Side-chain substitutions in a minibinder against UPF0237 protein HMPREF1085_01304

Target, UPF0237 protein HMPREF1085_01304: MNKAIITVVGKDRVGIIAGVCTYLAENQINILDITQTIVKGFFNMMMVVDVENITKSFGEVAQELEQVGEEIGVSVKIQREEIFLKMHRI

Starting minibinder, 87 residues: SNFSFYALSPLIRNFFYMVMFFVEDNPRIKRLIERLMEVLERGDPDTKAEFREVAREIIRELRRQGEEDLAELMRRNFAILEREFDR

Backbone model:
Amino acid sequence: MNKAIITVVGKDRVGIIAGVCTYLAENQINILDITQTIVKGFFNMMMVVDVENITKSFGEVAQELEQVGEEIGVSVKIQREEIFLKMHRI
Amino acid sequence: SNFSFYALSPLIRNFFYMVMFFVEDNPRIKRLIERLMEVLERGDPDTKAEFREVAREIIRELRRQGEEDLAELMRRNFAILEREFDR
Repeated sequence: MNKAIITVVGKDRVGIIAGVCTYLAENQINILDITQTIVKGFFNMMMVVDVENITKSFGEVAQELEQVGEEIGVSVKIQREEIFLKMHRI
Repeated sequence: SNFSFYALSPLIRNFFYMVMFFVEDNPRIKRLIERLMEVLERGDPDTKAEFREVAREIIRELRRQGEEDLAELMRRNFAILEREFDR
């Protein structure tokens, strides 16, 4: 299991969840947990996902999810544990 | 070093861009959020404790201003992030 967190923030509108989840399904990203609410007309969602089975780089997934967000009119960010702690530090 | 803490920065920035919209006319909360963002960018060994103290202060100030729904959203989102990244 390789966990990541997705945050989705923006003015509430039709199609936000569908757009994000379609991308996840097309890229073999399994959803482990969803928390969503609307506060003052803004959509806020956090998802815990499993990215173990992606076939492209995590950076490409992050960029493509940001583009999905731009097309819908919301901000989508994904982050997993940074591997730089496993990298040598100066 | 707080590896999982540094991984939170893009997620926290995303969240706070929305919150900043709602607190635009509250200079105390705006300065606290700006300080939180500075703490995240610094990334030194003391960053995690300072982040938690500033985040707690933001939640407290939001509640004092009657912004209970934003305060609860912030508290809940931070709890999820801590569970998943801070162990």

The site consists mainly of the target's β-strands, where hydrophobic Ile5, Val9, Val39, Phe42, Met46 and Val48 lie among polar Thr7, Asn44 and Ser75 and charged Lys3, Asp33 and Lys40. The binder lays helices 1 and 4 across this surface. All structures and binding outcomes here are computed, not measured. Each round alters the best design so far, called the parent sequence, and is compared with it.

When N14S is modeled in round 1, the complex is destabilized. In the parent, Asn14 on helix 1 hydrogen-bonds to target Thr7 and Ser75, including their backbones, and rests against target Val9 and Lys77. The variant cannot be placed reliably, but serine is probably too short to reproduce the amide's network.

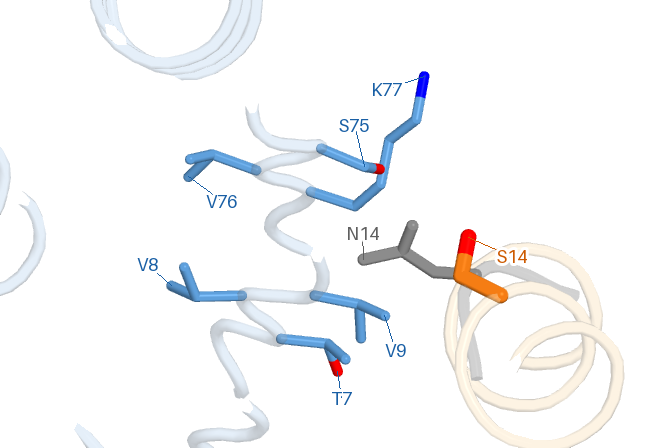
N14S beside target Thr7, Val9, Ser75 and Lys77, with the old side chain gray, the new one orange and target residues blue. These views use one predicted model apiece and draw its polar contacts as dashes; the text counts only contacts that most of the models share.

Round 2 pairs A7R with L73D, and the predicted call is far worse. Ala7 on helix 1 only grazes target Gln79 and Arg80, while Leu73 on helix 4 sits against target Val39 and Asn44. No dependable arrangement emerges for the variant. Burying a carboxylate beside valine is a plausible cost, although the bulky arginine could also contribute.

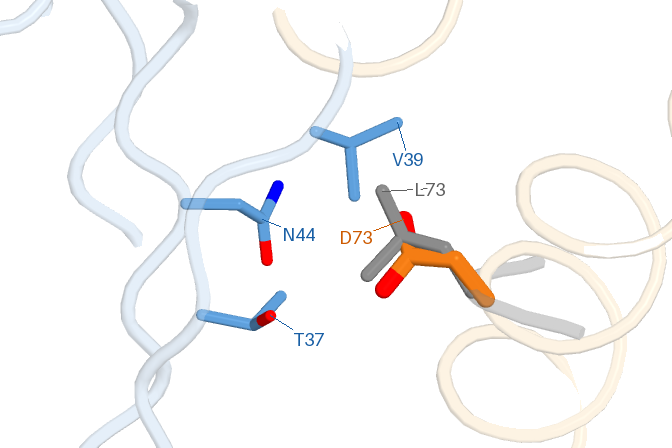
L73D beside target Thr37, Val39 and Asn44.

Should the binder carry M18L and I33F, as in round 3, its affinity is expected to rise. Leu18 on helix 1 keeps methionine's contacts with target Val9 and Phe42, and binder Phe15 now reaches target Thr7 and Met46. Position 33 on helix 2 has no lasting target contact with either side chain. Leucine may fit the hydrophobic patch better, or phenylalanine may adjust the binder's own packing. Both are carried forward.

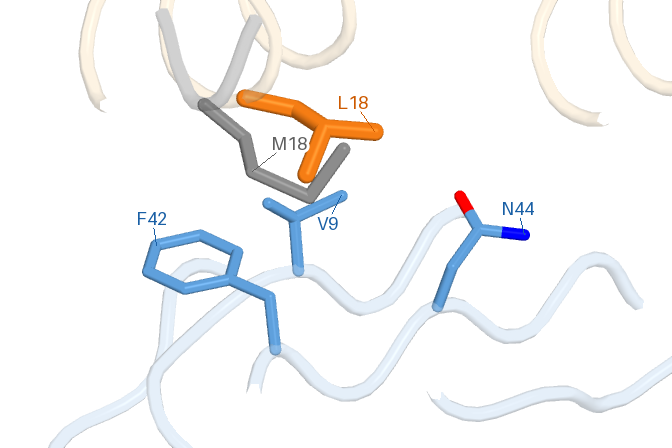
M18L beside target Val9, Phe42 and Asn44.

After F22I in round 4, the binder is predicted to hold the target more tightly than the parent sequence does. Phe22 on helix 1 lies against target Lys40 and Phe42, whereas isoleucine meets target Val39 and Phe42, a more hydrophobic pair that may suit it well. Binder Leu18 also gains contact with target Asn44, binder Phe85 meets target Arg80, and binder Arg76 hydrogen-bonds to target Thr37. The substitution is kept.

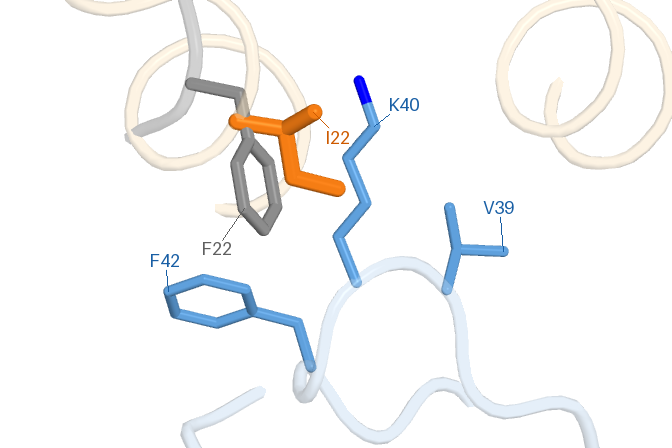
F22I beside target Val39, Lys40 and Phe42.

Against the parent sequence, the R83H variant of round 5 loses heavily on predicted affinity. Arg83 on helix 4 forms a salt bridge with target Asp33. Histidine is shorter and mostly uncharged, so it probably cannot maintain that pairing, and the variant's placement becomes uncertain.

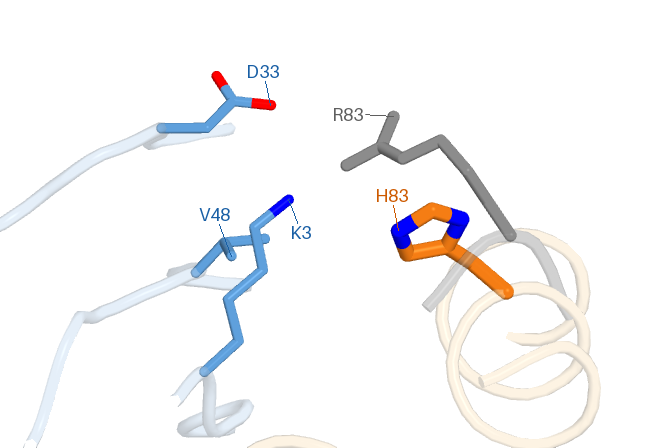
R83H beside target Lys3, Asp33 and Val48.

When R87N is modeled in round 6, the complex is strongly destabilized. Arg87, the binder's last residue, only brushes target Glu81, and the variant has no well-defined position on the target. Lost charge attraction may matter, but so faint a contact does not explain so large a drop.

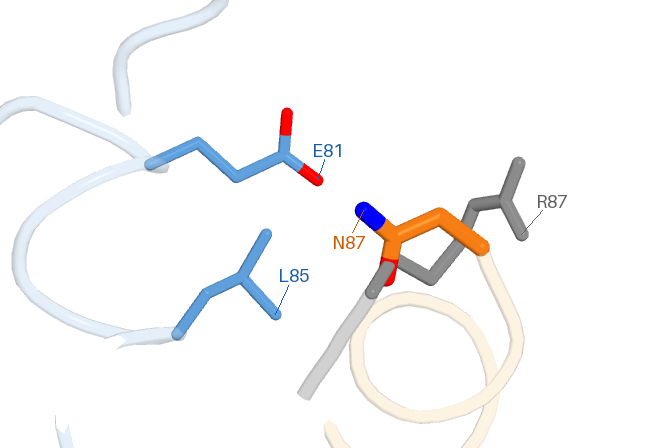
R87N beside target Glu81 and Leu85.

For F5D in round 7, the computed call is far worse. Phe5 on helix 1 makes no consistent contact with the target, yet the aspartate variant does not dock convincingly. The contacts offer no explanation, though an effect on the binder's own fold is possible.

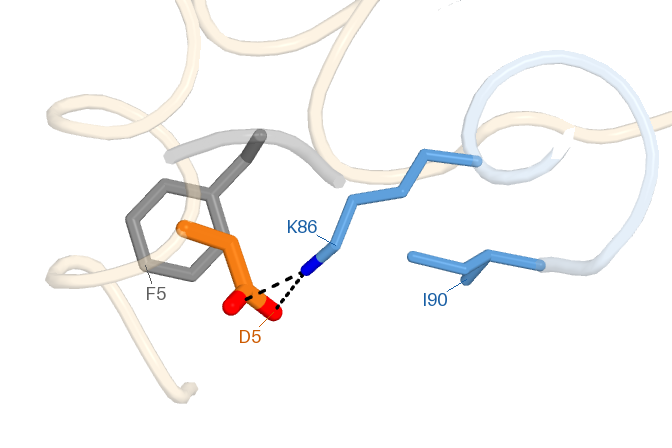
F5D with target Lys86 and Ile90.

Should the binder carry L18K, as in round 8, its predicted affinity falls sharply. Binder Leu18 nestles against target Val9 and Asn44, and no trustworthy complex is found with lysine. A site that accommodates methionine and leucine likely penalizes a partly buried charge.

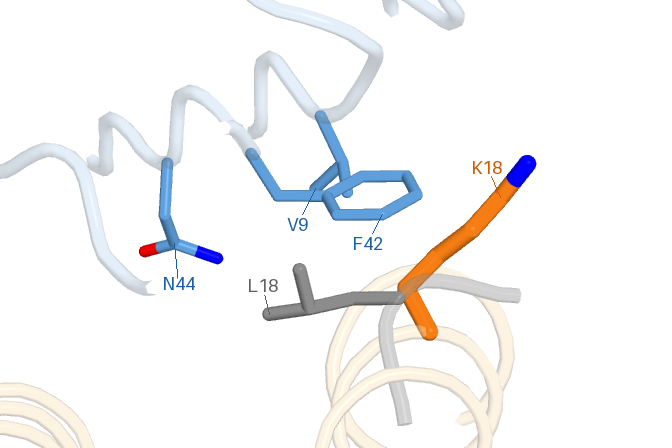
L18K beside target Val9, Phe42 and Asn44.

After N14L and E84L in round 9, the modeled hold on the target is much looser than the parent's. Leucine cannot supply the side-chain hydrogen bonds of binder Asn14. Nor can it replace the salt bridge from Glu84 on helix 4 to target Lys3, even if it could mimic that residue's packing against target Ile5 and Val48. The variant's geometry is unresolved, and either loss could be responsible.

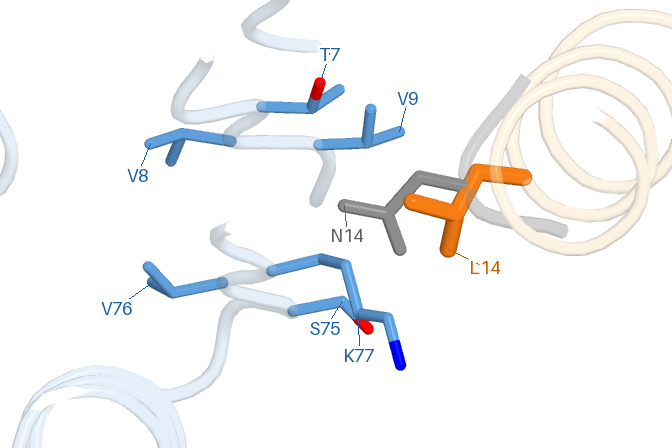
N14L beside target Thr7, Val9, Ser75 and Lys77.

Against the parent sequence, round 10's variant with E67Q and E84S loses by a wide margin on predicted affinity. Glu67, in a binder loop, pairs with target Lys40, as binder Glu84 does with target Lys3. Both replacements are neutral, and no reliable binding mode remains. Removing the salt bridges is a likely cause, but their separate weights are unknown.

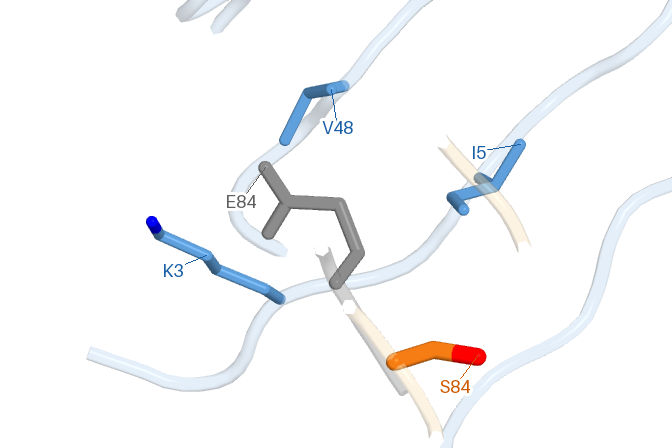
E84S beside target Lys3, Ile5 and Val48.

When Y17D and F85W are modeled in round 11, the complex is greatly destabilized. Tyr17 on helix 1 leans on target Ser75, and Phe85 on helix 4 fits among target Ile5, Gln79, Arg80 and Glu81. Aspartate gives up aromatic surface and tryptophan may be too large, but the variant is too uncertainly placed to check either idea.

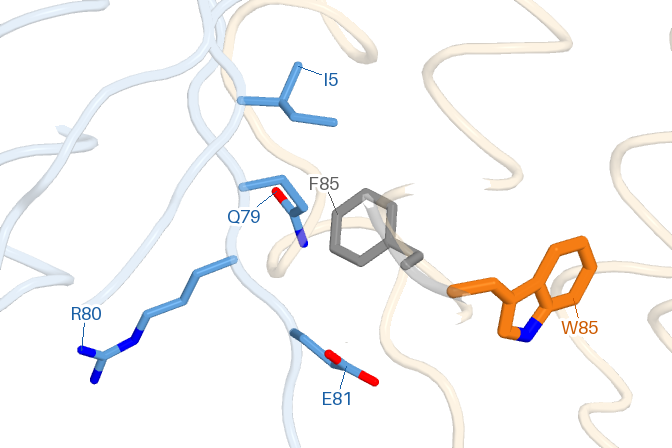
F85W beside target Ile5, Gln79, Arg80 and Glu81.

Round 12 makes G43L, and the predicted call is far worse. Gly43, in a binder loop, scarcely reaches target Ile90. Leucine finds no stable contact, and binder Arg76 loses its hydrogen bond to target Thr37. These small changes explain little; the loop may need a backbone shape that glycine adopts more easily.

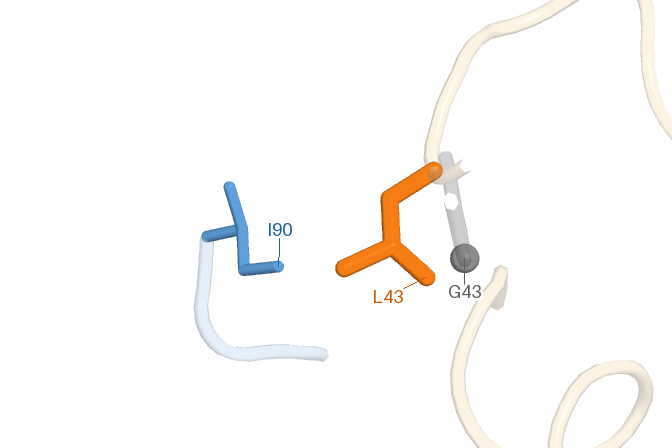
G43L with target Ile90.

Should the binder carry F21E, as in round 13, its affinity is predicted to rise. Glu21 on helix 1 lies against target Phe42, as phenylalanine does, so the contacts do not explain the gain. The bond from binder Arg76 to target Thr37 disappears here too, which suggests that it is dispensable. F21E joins the parent sequence.

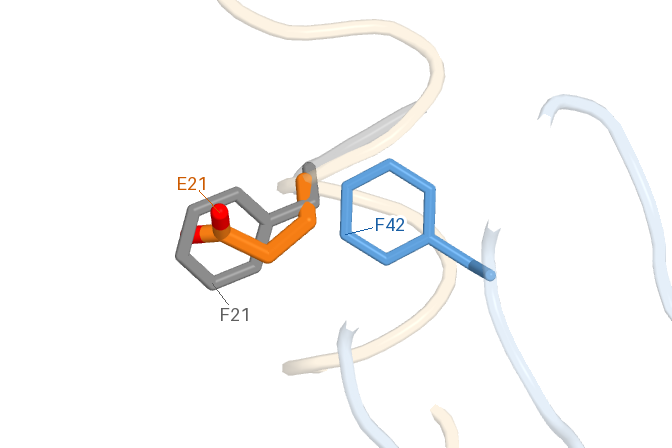
F21E beside target Phe42.

After I80F in round 14, the binder is expected to hold on about as tightly as the parent does. Ile80 on helix 4 touches target Met46, and the larger ring also spreads over target Thr35, Met47 and Val48. Meanwhile binder Ile22 and Asp69 lose contact with target Val39, which may cancel the benefit. The parent keeps Ile80.

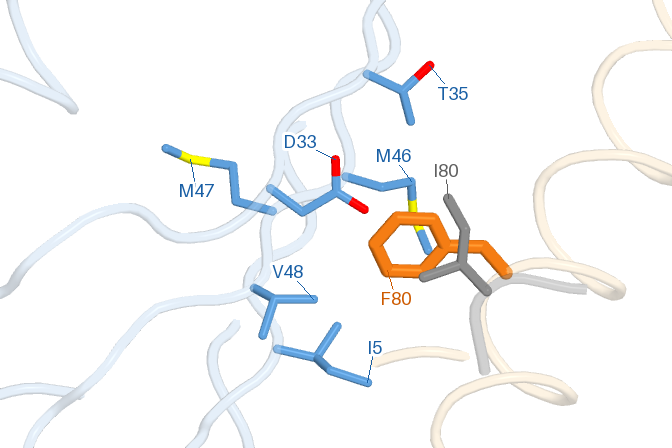
I80F beside target Thr35, Met46, Met47 and Val48.

Against the parent sequence, the round 15 variant with N14V and I80F loses badly on computed affinity. Binder Val14 still touches target Thr7, Val9 and Lys77 but lacks asparagine's hydrogen bonds. Binder Leu11 and Phe15 both lose target Thr7, and Leu11 also loses target Lys77. Binder Phe80 again packs broadly, and since I80F alone makes little difference, N14V is the likely cause.

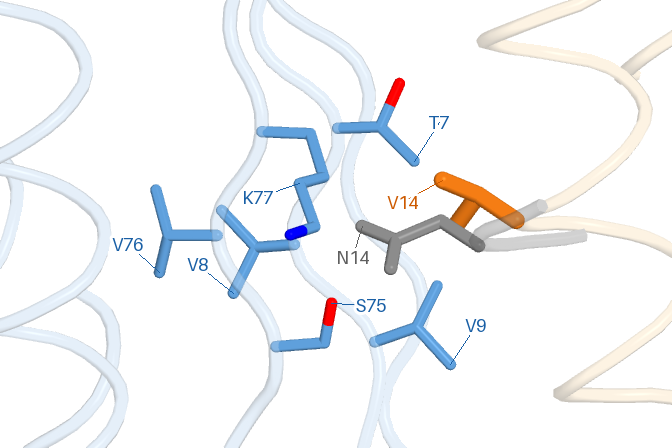
N14V beside target Thr7, Val9, Ser75 and Lys77.

When R76K and E84L are modeled in round 16, the complex is destabilized. Binder Lys76 lacks even arginine's light touch on target Thr37. Binder Leu84 retains target Ile5 but gives up target Val48 and the salt bridge to target Lys3. Nearby, binder Leu81, Arg83 and Phe85 lose target Met46, Asp33 and Ile5, respectively. Glutamate may therefore anchor this end of helix 4, although the two substitutions are not separated.

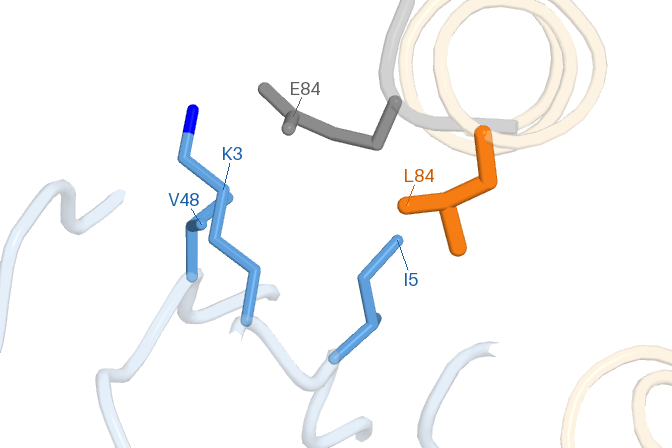
E84L beside target Lys3, Ile5 and Val48.

Round 17 combines P10Y and F15L on helix 1, and the predicted call is better. Binder Pro10 hardly meets target Lys77 and Gln79, whereas tyrosine rests against both and hydrogen-bonds to target Glu66. Binder Phe15 contacts target Thr7 and Met46, while leucine only skims target Asn44 and Met46. The binder's N-terminus also engages: Asn2 makes a backbone-to-backbone hydrogen bond with target Glu82, and Phe3 settles on target Lys3 and Ala4. Binder Leu11, Asn14 and Tyr17 lose packing with target Lys77, Ser75 and Val9, respectively. Tyrosine's reach may help, as may removing a helical proline, but neither substitution is tested alone. Both are kept.

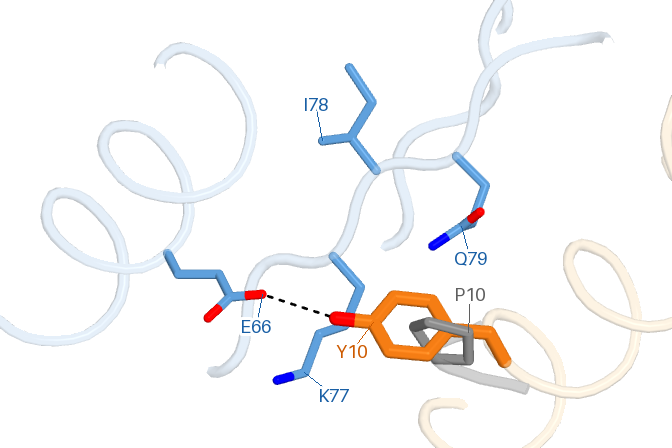
P10Y beside target Glu66, Lys77 and Gln79.

The best design overall carries P10Y, F15L, M18L, F21E, F22I and I33F. It is predicted to bind far better than the starting design, and its interface is modeled with confidence.

Final sequence: SNFSFYALSYLIRNLFYLVMEIVEDNPRIKRLFERLMEVLERGDPDTKAEFREVAREIIRELRRQGEEDLAELMRRNFAILEREFDR

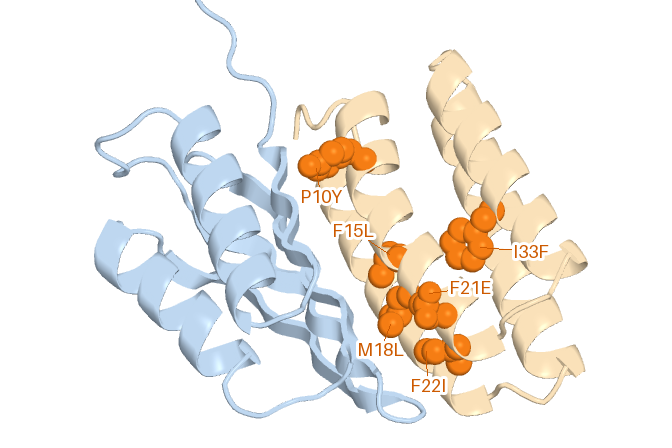
The final complex, with the target pale blue, the binder pale orange and side chains that differ from the start as orange spheres.

The predictions favor a binder that covers the target's strands with hydrophobic side chains and meets its polar groups precisely. On binder helix 1, that means Leu11 over target Ile5 and Thr7, aliphatic residues at 18 and 22 around target Val9, Val39 and Phe42, and asparagine at 14 to hydrogen-bond with target Thr7 and Ser75. Binder position 21 does better with glutamate than phenylalanine, and Tyr10 and Leu15 are favored as a pair.

On helix 4, the favored design uses Leu73, Ile80 and Leu81 to cover target Val39, Met46 and Ile5, and Asn77 to hydrogen-bond with target Asn44. Binder Glu67, Arg83 and Glu84 supply opposite charges to target Lys40, Asp33 and Lys3, although the glutamates are only ever changed in double substitutions. The predictions argue against removing these charges, replacing binder Asn14, or putting a charge at binder position 18 or, less certainly, 73. A larger ring at 80 brings no net gain, and binder Phe5, Gly43 and Arg87 are best retained despite having little contact with the target.